Q: How can an antibody grip a mostly helical patch where acidic side chains, which are costly to take out of water, surround aromatic rings?

A: That is the problem at this site on a dioxygenase from Neisseriaceae. Carboxylates generally need hydrogen-bond donors or positive charges, while rings need nonpolar cover. Every structure and binding effect here is computed, not measured.

Q: The target sequence is: MSELTDYFRNEAPGAAAETLDFWLHECSLDEAPTAVEVAEWQAVFAARGGKFLRLAEQCRQWLAEEGA

The starting antibody Fv, numbered sequentially along each chain, is: VH: EVQLVESGGGLVQPGGSLRLSCAASGFTDSSPSMHWVRQAPGKGLEWVAYIGSTGRLLSYADSVKGRFTISADTSKNTAYLQMNSLRAEDTAVYYCARGSERSTLYPAYWGQGTLVTVSS VL: DIQMTQSPSSLSASVGDRVTITCRASQSIFNYLAWYQQKPGKAPKLLIYSASSLQSGVPSRFSGSRSGTDFTLTISSLQPEDFATYYCQQTLTPRRTFGQGTKVEIK

Structure prediction before any mutation:
Amino acid sequence: MSELTDYFRNEAPGAAAETLDFWLHECSLDEAPTAVEVAEWQAVFAARGGKFLRLAEQCRQWLAEEGA
Amino acid sequence: EVQLVESGGGLVQPGGSLRLSCAASGFTDSSPSMHWVRQAPGKGLEWVAYIGSTGRLLSYADSVKGRFTISADTSKNTAYLQMNSLRAEDTAVYYCARGSERSTLYPAYWGQGTLVTVSS
Amino acid sequence: DIQMTQSPSSLSASVGDRVTITCRASQSIFNYLAWYQQKPGKAPKLLIYSASSLQSGVPSRFSGSRSGTDFTLTISSLQPEDFATYYCQQTLTPRRTFGQGTKVEIK
């Protein structure tokens, strides 16, 4: 839980974007993050602001699809 | 039986180009998800590039970014590495590697490698 | 990039010895780490995934552990077939960086 959240809290926008895309869309279902984890990432990105707001929106969209 | 087979290596002059192929067979998925990893003679493993299963996520090592392009043709179960503007330091054995559909984080399947030599 | 610093670069040991190889990540990667064995002229072989999980078909003398950002591969009783080079690899990010490798030579 805290390991990817800590990474996203500290990483540059480009590297964070690649890593987020992998975990939201490329890993297997057995490896997929939980909605709780993705909500934590969304909050981190929203707090960082700027270029990270697009990443927060990606998290929001994923959570909306998972909830539906 | 699952298998990865690299091809397309050879001798090329600096500034030249080569295209490597990685043909996959025996896998139950058609995923184009693949890594390229290289190893210079007598040196360690260096990750080079990644292509995700949808072909959308592409990632490159800084040492090759702008010169190499990874791609895939799912109809042929084949991934490619287009290498342009080759340099002597690109001399290496190039491996392709992938995980399974259930375990994409840890590449368990590797090809035999194909040698690329960049020399005047 | 997440850097993986592996040590030692080489070691010599006798059959039956306990061998330890360490790998340190430049930042937290939790348990997203793999260990590979590579014999001369062969492709790498996955030994350990998720820092401590043994890949199918790998002998139980191999084990992995994590302490913070420090990871250890242990061979409890070195066998002649364990002569090889060992690599760690972080798998937290798509940029799957490797350690520099550790060559294990049998005395």

What happens to the candidate combining heavy-chain L105F with light-chain S28N and T91I?

A: It is predicted to weaken binding. Heavy-chain L105, in CDR-H3, lies against target F22, W23 and E31. Phenylalanine adds target C27 but loses the backbone hydrogen bond to E31. Light-chain N28 gives up a faint contact with target E3, and light-chain I91 grazes target F22 instead of W23. The ring may fit poorly, but no swap can be blamed alone. The starting design remains the template, the best so far, on which each candidate is built.

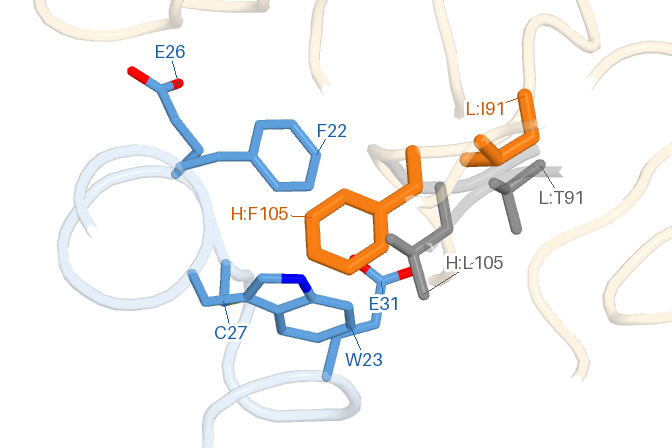
Heavy-chain L105F and light-chain T91I near target F22, W23 and E31, with old side chains gray, new ones orange and target residues blue. Each close-up shows one of several predicted models, with close polar atoms joined by dashes; the discussion ignores those that don't recur across predictions.

Q: What about heavy-chain G52R, in CDR-H2?

A: Predicted affinity is lower. Glycine only brushes target E26, whereas arginine forms a salt bridge and bonds to its backbone. However, heavy-chain S53 loses its own hydrogen bonds to E26, so the long side chain probably disturbs its neighbor's hold. The swap is dropped.

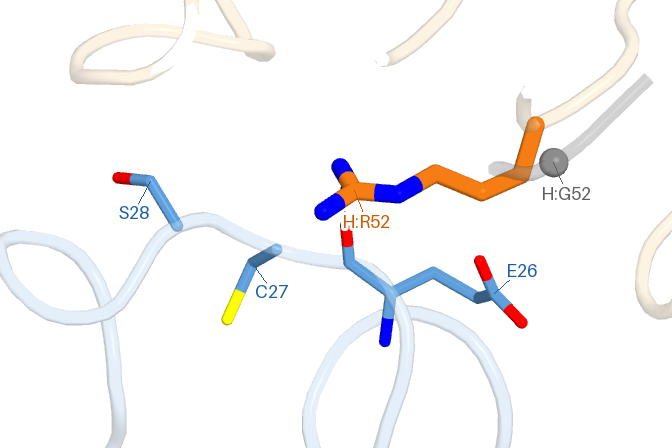
Heavy-chain G52R beside target E26, C27 and S28.

Q: And light-chain L92M, in CDR-L3?

A: This is predicted to strengthen binding. Leucine rests on target L4 and hydrogen-bonds through its backbone to target W23. Methionine keeps both and also reaches target Y7, plausibly because its longer, flexible chain covers more nonpolar surface. It joins the template.

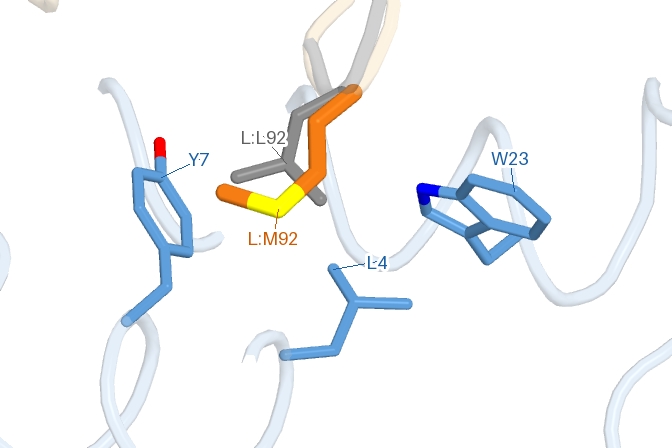
Light-chain L92M with target L4, Y7 and W23.

Q: How does heavy-chain T104P fare?

A: It is predicted to be harmful. This CDR-H3 threonine hydrogen-bonds to the backbone of target S28, and to target E31 through both side chain and backbone. Proline, with neither a hydroxyl nor a backbone NH, merely leans on target S28. Heavy-chain L105 also loses its bond to E31, likely leaving that carboxylate short of donors. Threonine stays.

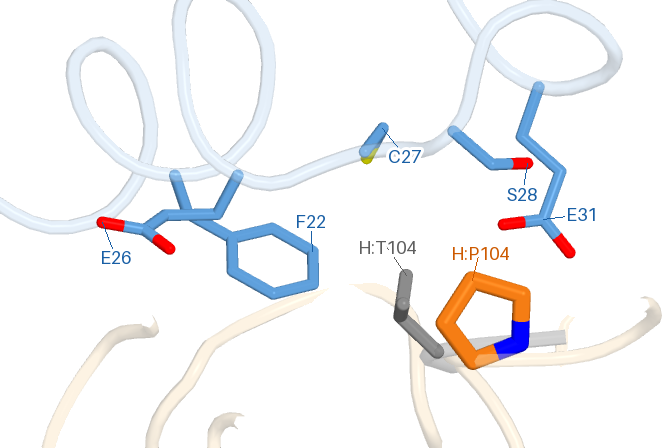
Heavy-chain T104P near target S28 and E31.

Q: What does light-chain R95K do?

A: Predicted affinity hardly moves. Both residues are positive, and both only skim target E18 from CDR-L3, so the template keeps arginine.

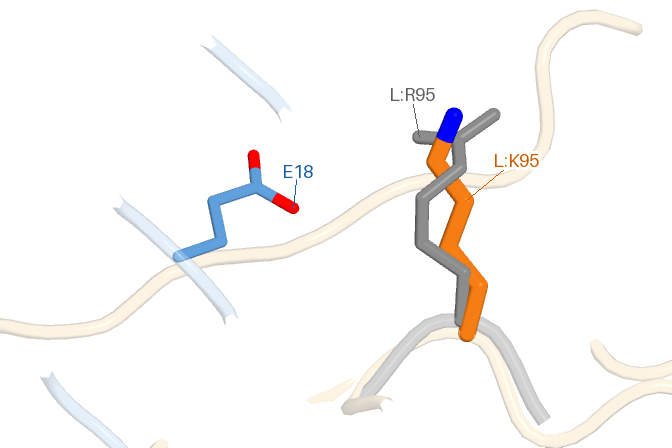
Light-chain R95K near target E18.

Q: And heavy-chain R56L?

A: It is predicted to be harmless. The CDR-H2 arginine forms a salt bridge with target D21, while leucine finds no lasting contact. That bridge seems to add little, perhaps because water competes for both charges. With nothing gained, the swap is left out.

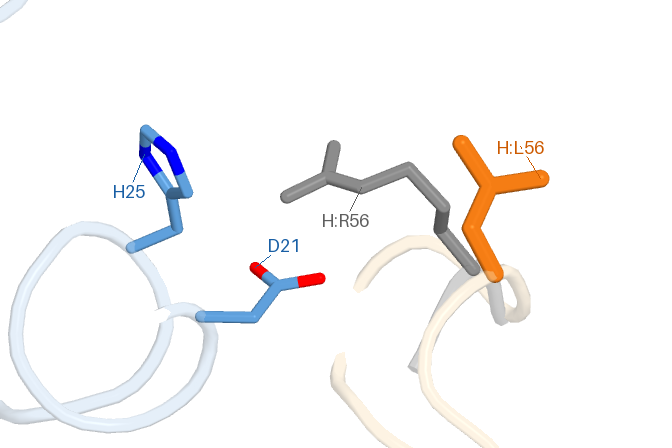
Heavy-chain R56L near target D21 and H25.

Q: What comes of heavy-chain S53K?

A: Predicted affinity is higher. Serine hydrogen-bonds to target E26 through its hydroxyl and backbone. Lysine keeps the backbone bond, lies along E26 and bonds to the backbone of target C27. Heavy-chain T54 now also touches and hydrogen-bonds to E26, although heavy-chain T104 lets go of target S28. The gain probably reflects a better-seated CDR-H2, as the lysine makes no salt bridge. It enters the template.

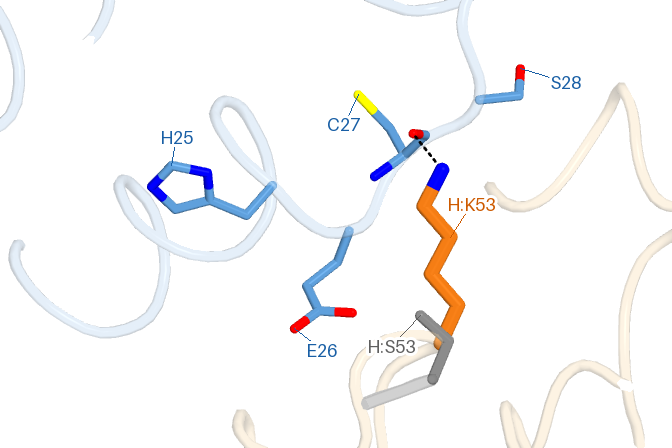
Heavy-chain S53K with target E26 and C27.

Q: How about light-chain F30W, in CDR-L1?

A: Binding is predicted to be about the same. Either ring rests on target E3, and a salt bridge from light-chain framework R66 to E3 disappears without evident cost. The template keeps phenylalanine.

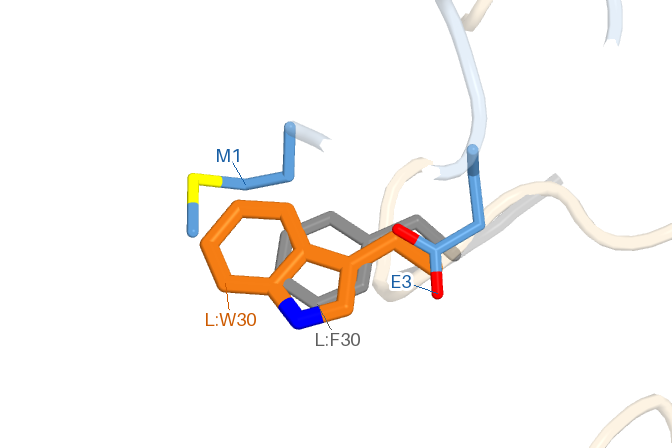
Light-chain F30W beside target M1 and E3.

Q: What about heavy-chain D29Y, in CDR-H1?

A: The predicted effect is neutral. Neither aspartate nor tyrosine makes steady contact with the target, so the ring apparently has nothing to cover. It is not kept.

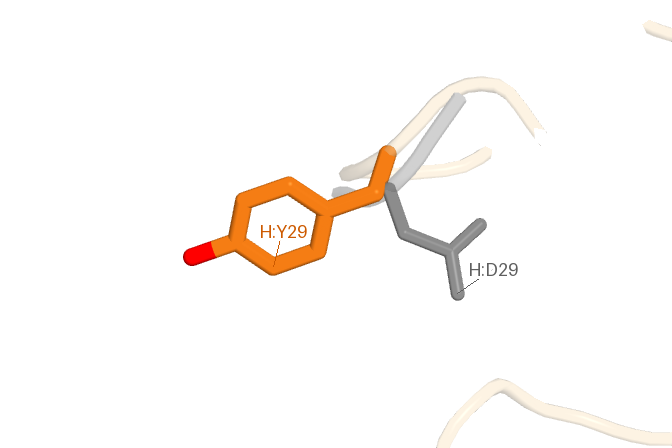
Heavy-chain D29Y, with no target residue close enough to show.

Q: And heavy-chain E101D, in CDR-H3?

A: Predicted affinity holds level. The shorter acid, like the longer one, has only a glancing contact with target S28. Glutamate stays.

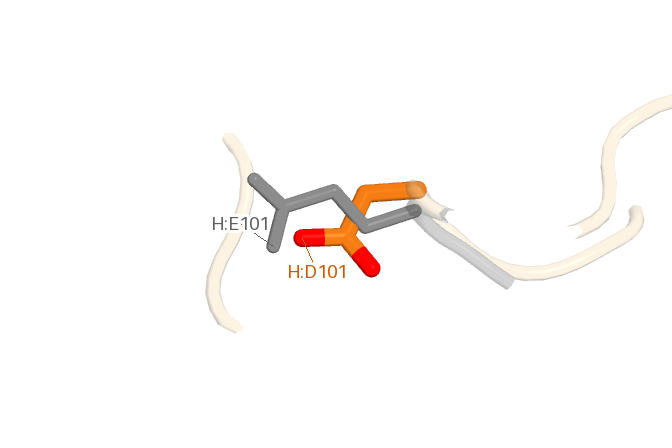
Heavy-chain E101D, with no target residue near enough to draw.

Q: What happens with light-chain S28K?

A: It is predicted to be harmless, but no help. Serine in CDR-L1 sits against target E3, and lysine does too while adding a salt bridge to target D6. A charge pair at the rim may barely repay the cost of holding a flexible side chain still. The template is unchanged.

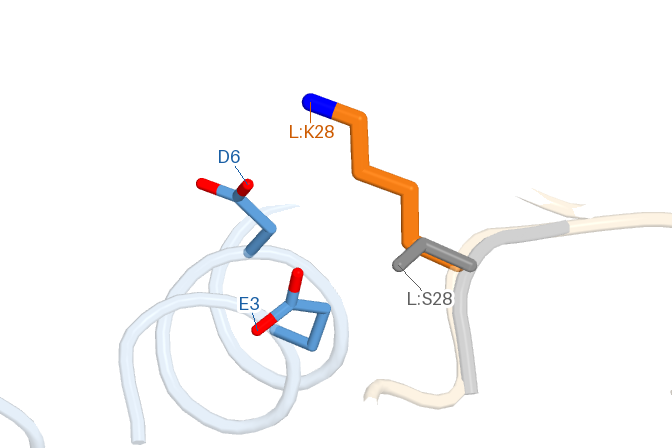
Light-chain S28K with target E3 and D6.

Q: What about heavy-chain G52K?

A: Predicted affinity is far lower. Where glycine scarcely meets target E26, lysine forms salt bridges with both D21 and E26. But heavy-chain K53 loses its packing on E26 and its bond to target C27, and heavy-chain T54 loses its backbone bond to E26. As with arginine, the neighbors pay, suggesting that the loop needs glycine's small size or backbone freedom. Glycine is retained.

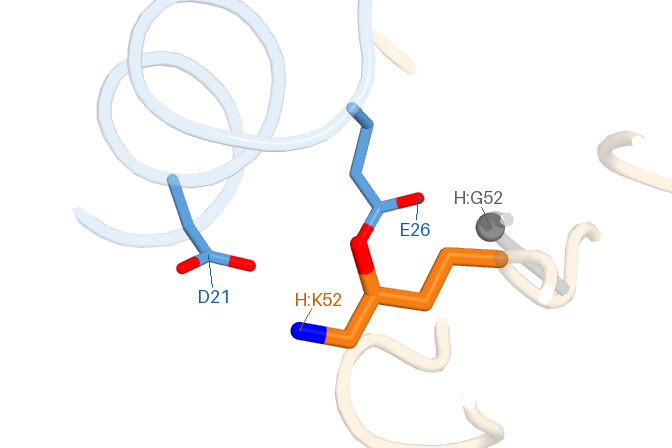
Heavy-chain G52K with target D21 and E26.

Q: And light-chain F30Y?

A: No real change in binding is predicted. Tyrosine lies on target E3 as phenylalanine does, and its hydroxyl gains no bond to the target. It is not adopted.

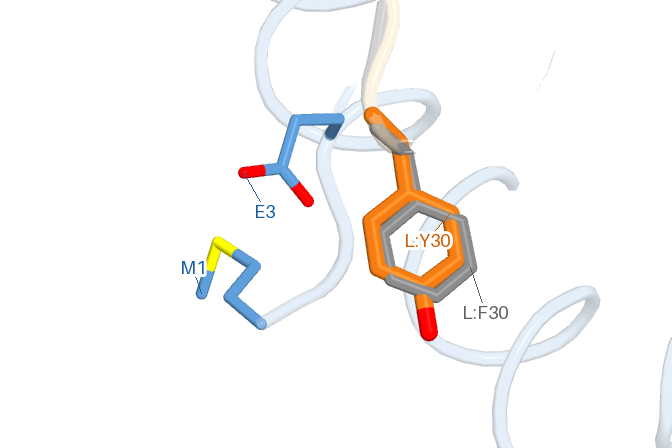
Light-chain F30Y beside target M1 and E3.

Q: How does heavy-chain E101Q do?

A: It is predicted to be harmless. Glutamine, like glutamate, just grazes target S28, while light-chain S28 picks up a hydrogen bond to target E3. Removing the charge may matter little so far to the side, and the template stands.

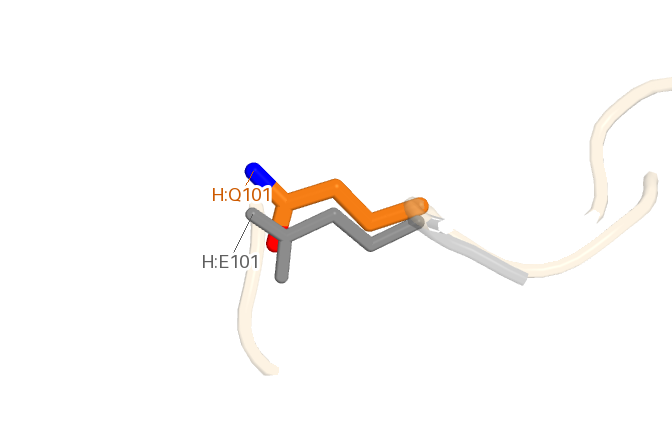
Heavy-chain E101Q, with no target residue close enough to appear.

Q: What does heavy-chain T104P do now that the template carries heavy-chain K53?

A: It is predicted to weaken binding greatly. Threonine's hydrogen bonds to target E31 give way to simple contact, and heavy-chain L105 again loses its backbone bond. Heavy-chain T54 also loosens on target E26. Both proline candidates suggest that E31 needs these donors, so threonine remains.

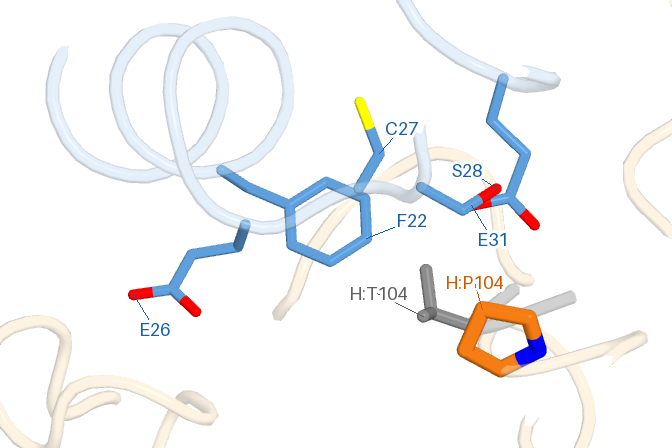
Heavy-chain T104P near target E26 and E31.

Q: What about heavy-chain L57P and P107L together with light-chain F30W?

A: The combination is predicted to be helpful. In CDR-H2, heavy-chain L57 touches target E18, D21, F22 and E26, and proline gives all that up. Instead, heavy-chain R56 gains a salt bridge to E26 and heavy-chain L58 settles against it, hinting at a reshaped loop. Heavy-chain position 107 in CDR-H3 has no steady target contact before or after. Light-chain W30 stays on target E3, and light-chain S28 trades packing on E3 for a hydrogen bond.

Since light-chain F30W alone is neutral in the predictions, the heavy-chain swaps probably matter, but neither is tested separately and the contacts do not fully explain the gain. All three are carried forward.

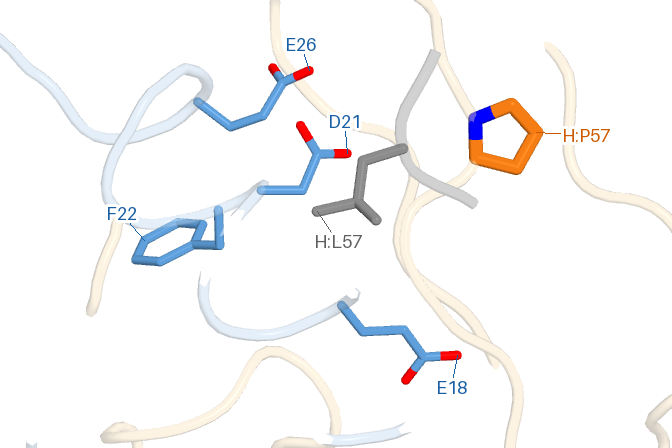
Heavy-chain L57P near target E18, D21, F22 and E26.

Q: Which design is best overall?

A: This last one, with heavy-chain S53K, L57P and P107L and light-chain F30W and L92M. Its predicted affinity is far higher than at the start, and the interface is modelled with confidence.

Its sequence is: VH: EVQLVESGGGLVQPGGSLRLSCAASGFTDSSPSMHWVRQAPGKGLEWVAYIGKTGRPLSYADSVKGRFTISADTSKNTAYLQMNSLRAEDTAVYYCARGSERSTLYLAYWGQGTLVTVSS VL: DIQMTQSPSSLSASVGDRVTITCRASQSIWNYLAWYQQKPGKAPKLLIYSASSLQSGVPSRFSGSRSGTDFTLTISSLQPEDFATYYCQQTMTPRRTFGQGTKVEIK

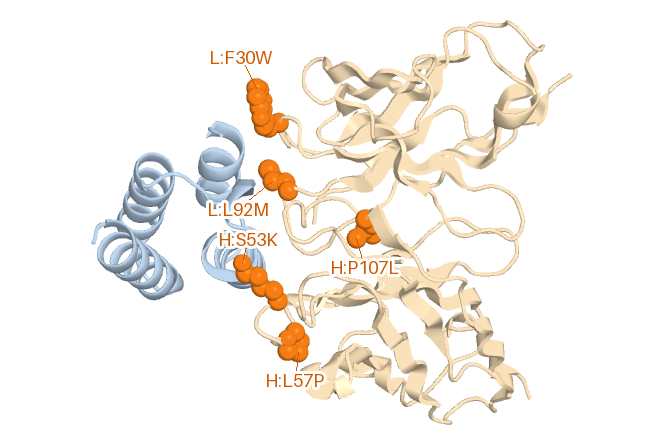
The final complex, with the target pale blue, the binder pale orange and side chains that differ from the start as orange spheres.

Q: What does this target want from a binder?

A: The predictions favor hydrogen-bond donors around target E26 and E31. Heavy-chain K53 and T54 serve E26, beside a glycine at position 52, while heavy-chain T104 and the L105 backbone serve E31. They also favor flexible methionine at light-chain 92, spanning target L4 and Y7. In the best model, target F22 and W23 get nonpolar cover from heavy-chain Y50 and L105 and light-chain Y32 and P94, and heavy-chain R102 pairs with target D30. Light-chain 30 accepts any of the aromatic rings tried.

The predictions disfavor proline at heavy-chain 104 and long basic residues at heavy-chain 52. Acidic as the site is, an added salt bridge brings no predicted reward by itself, and the candidates that gain one by disturbing neighboring hydrogen bonds fare worse.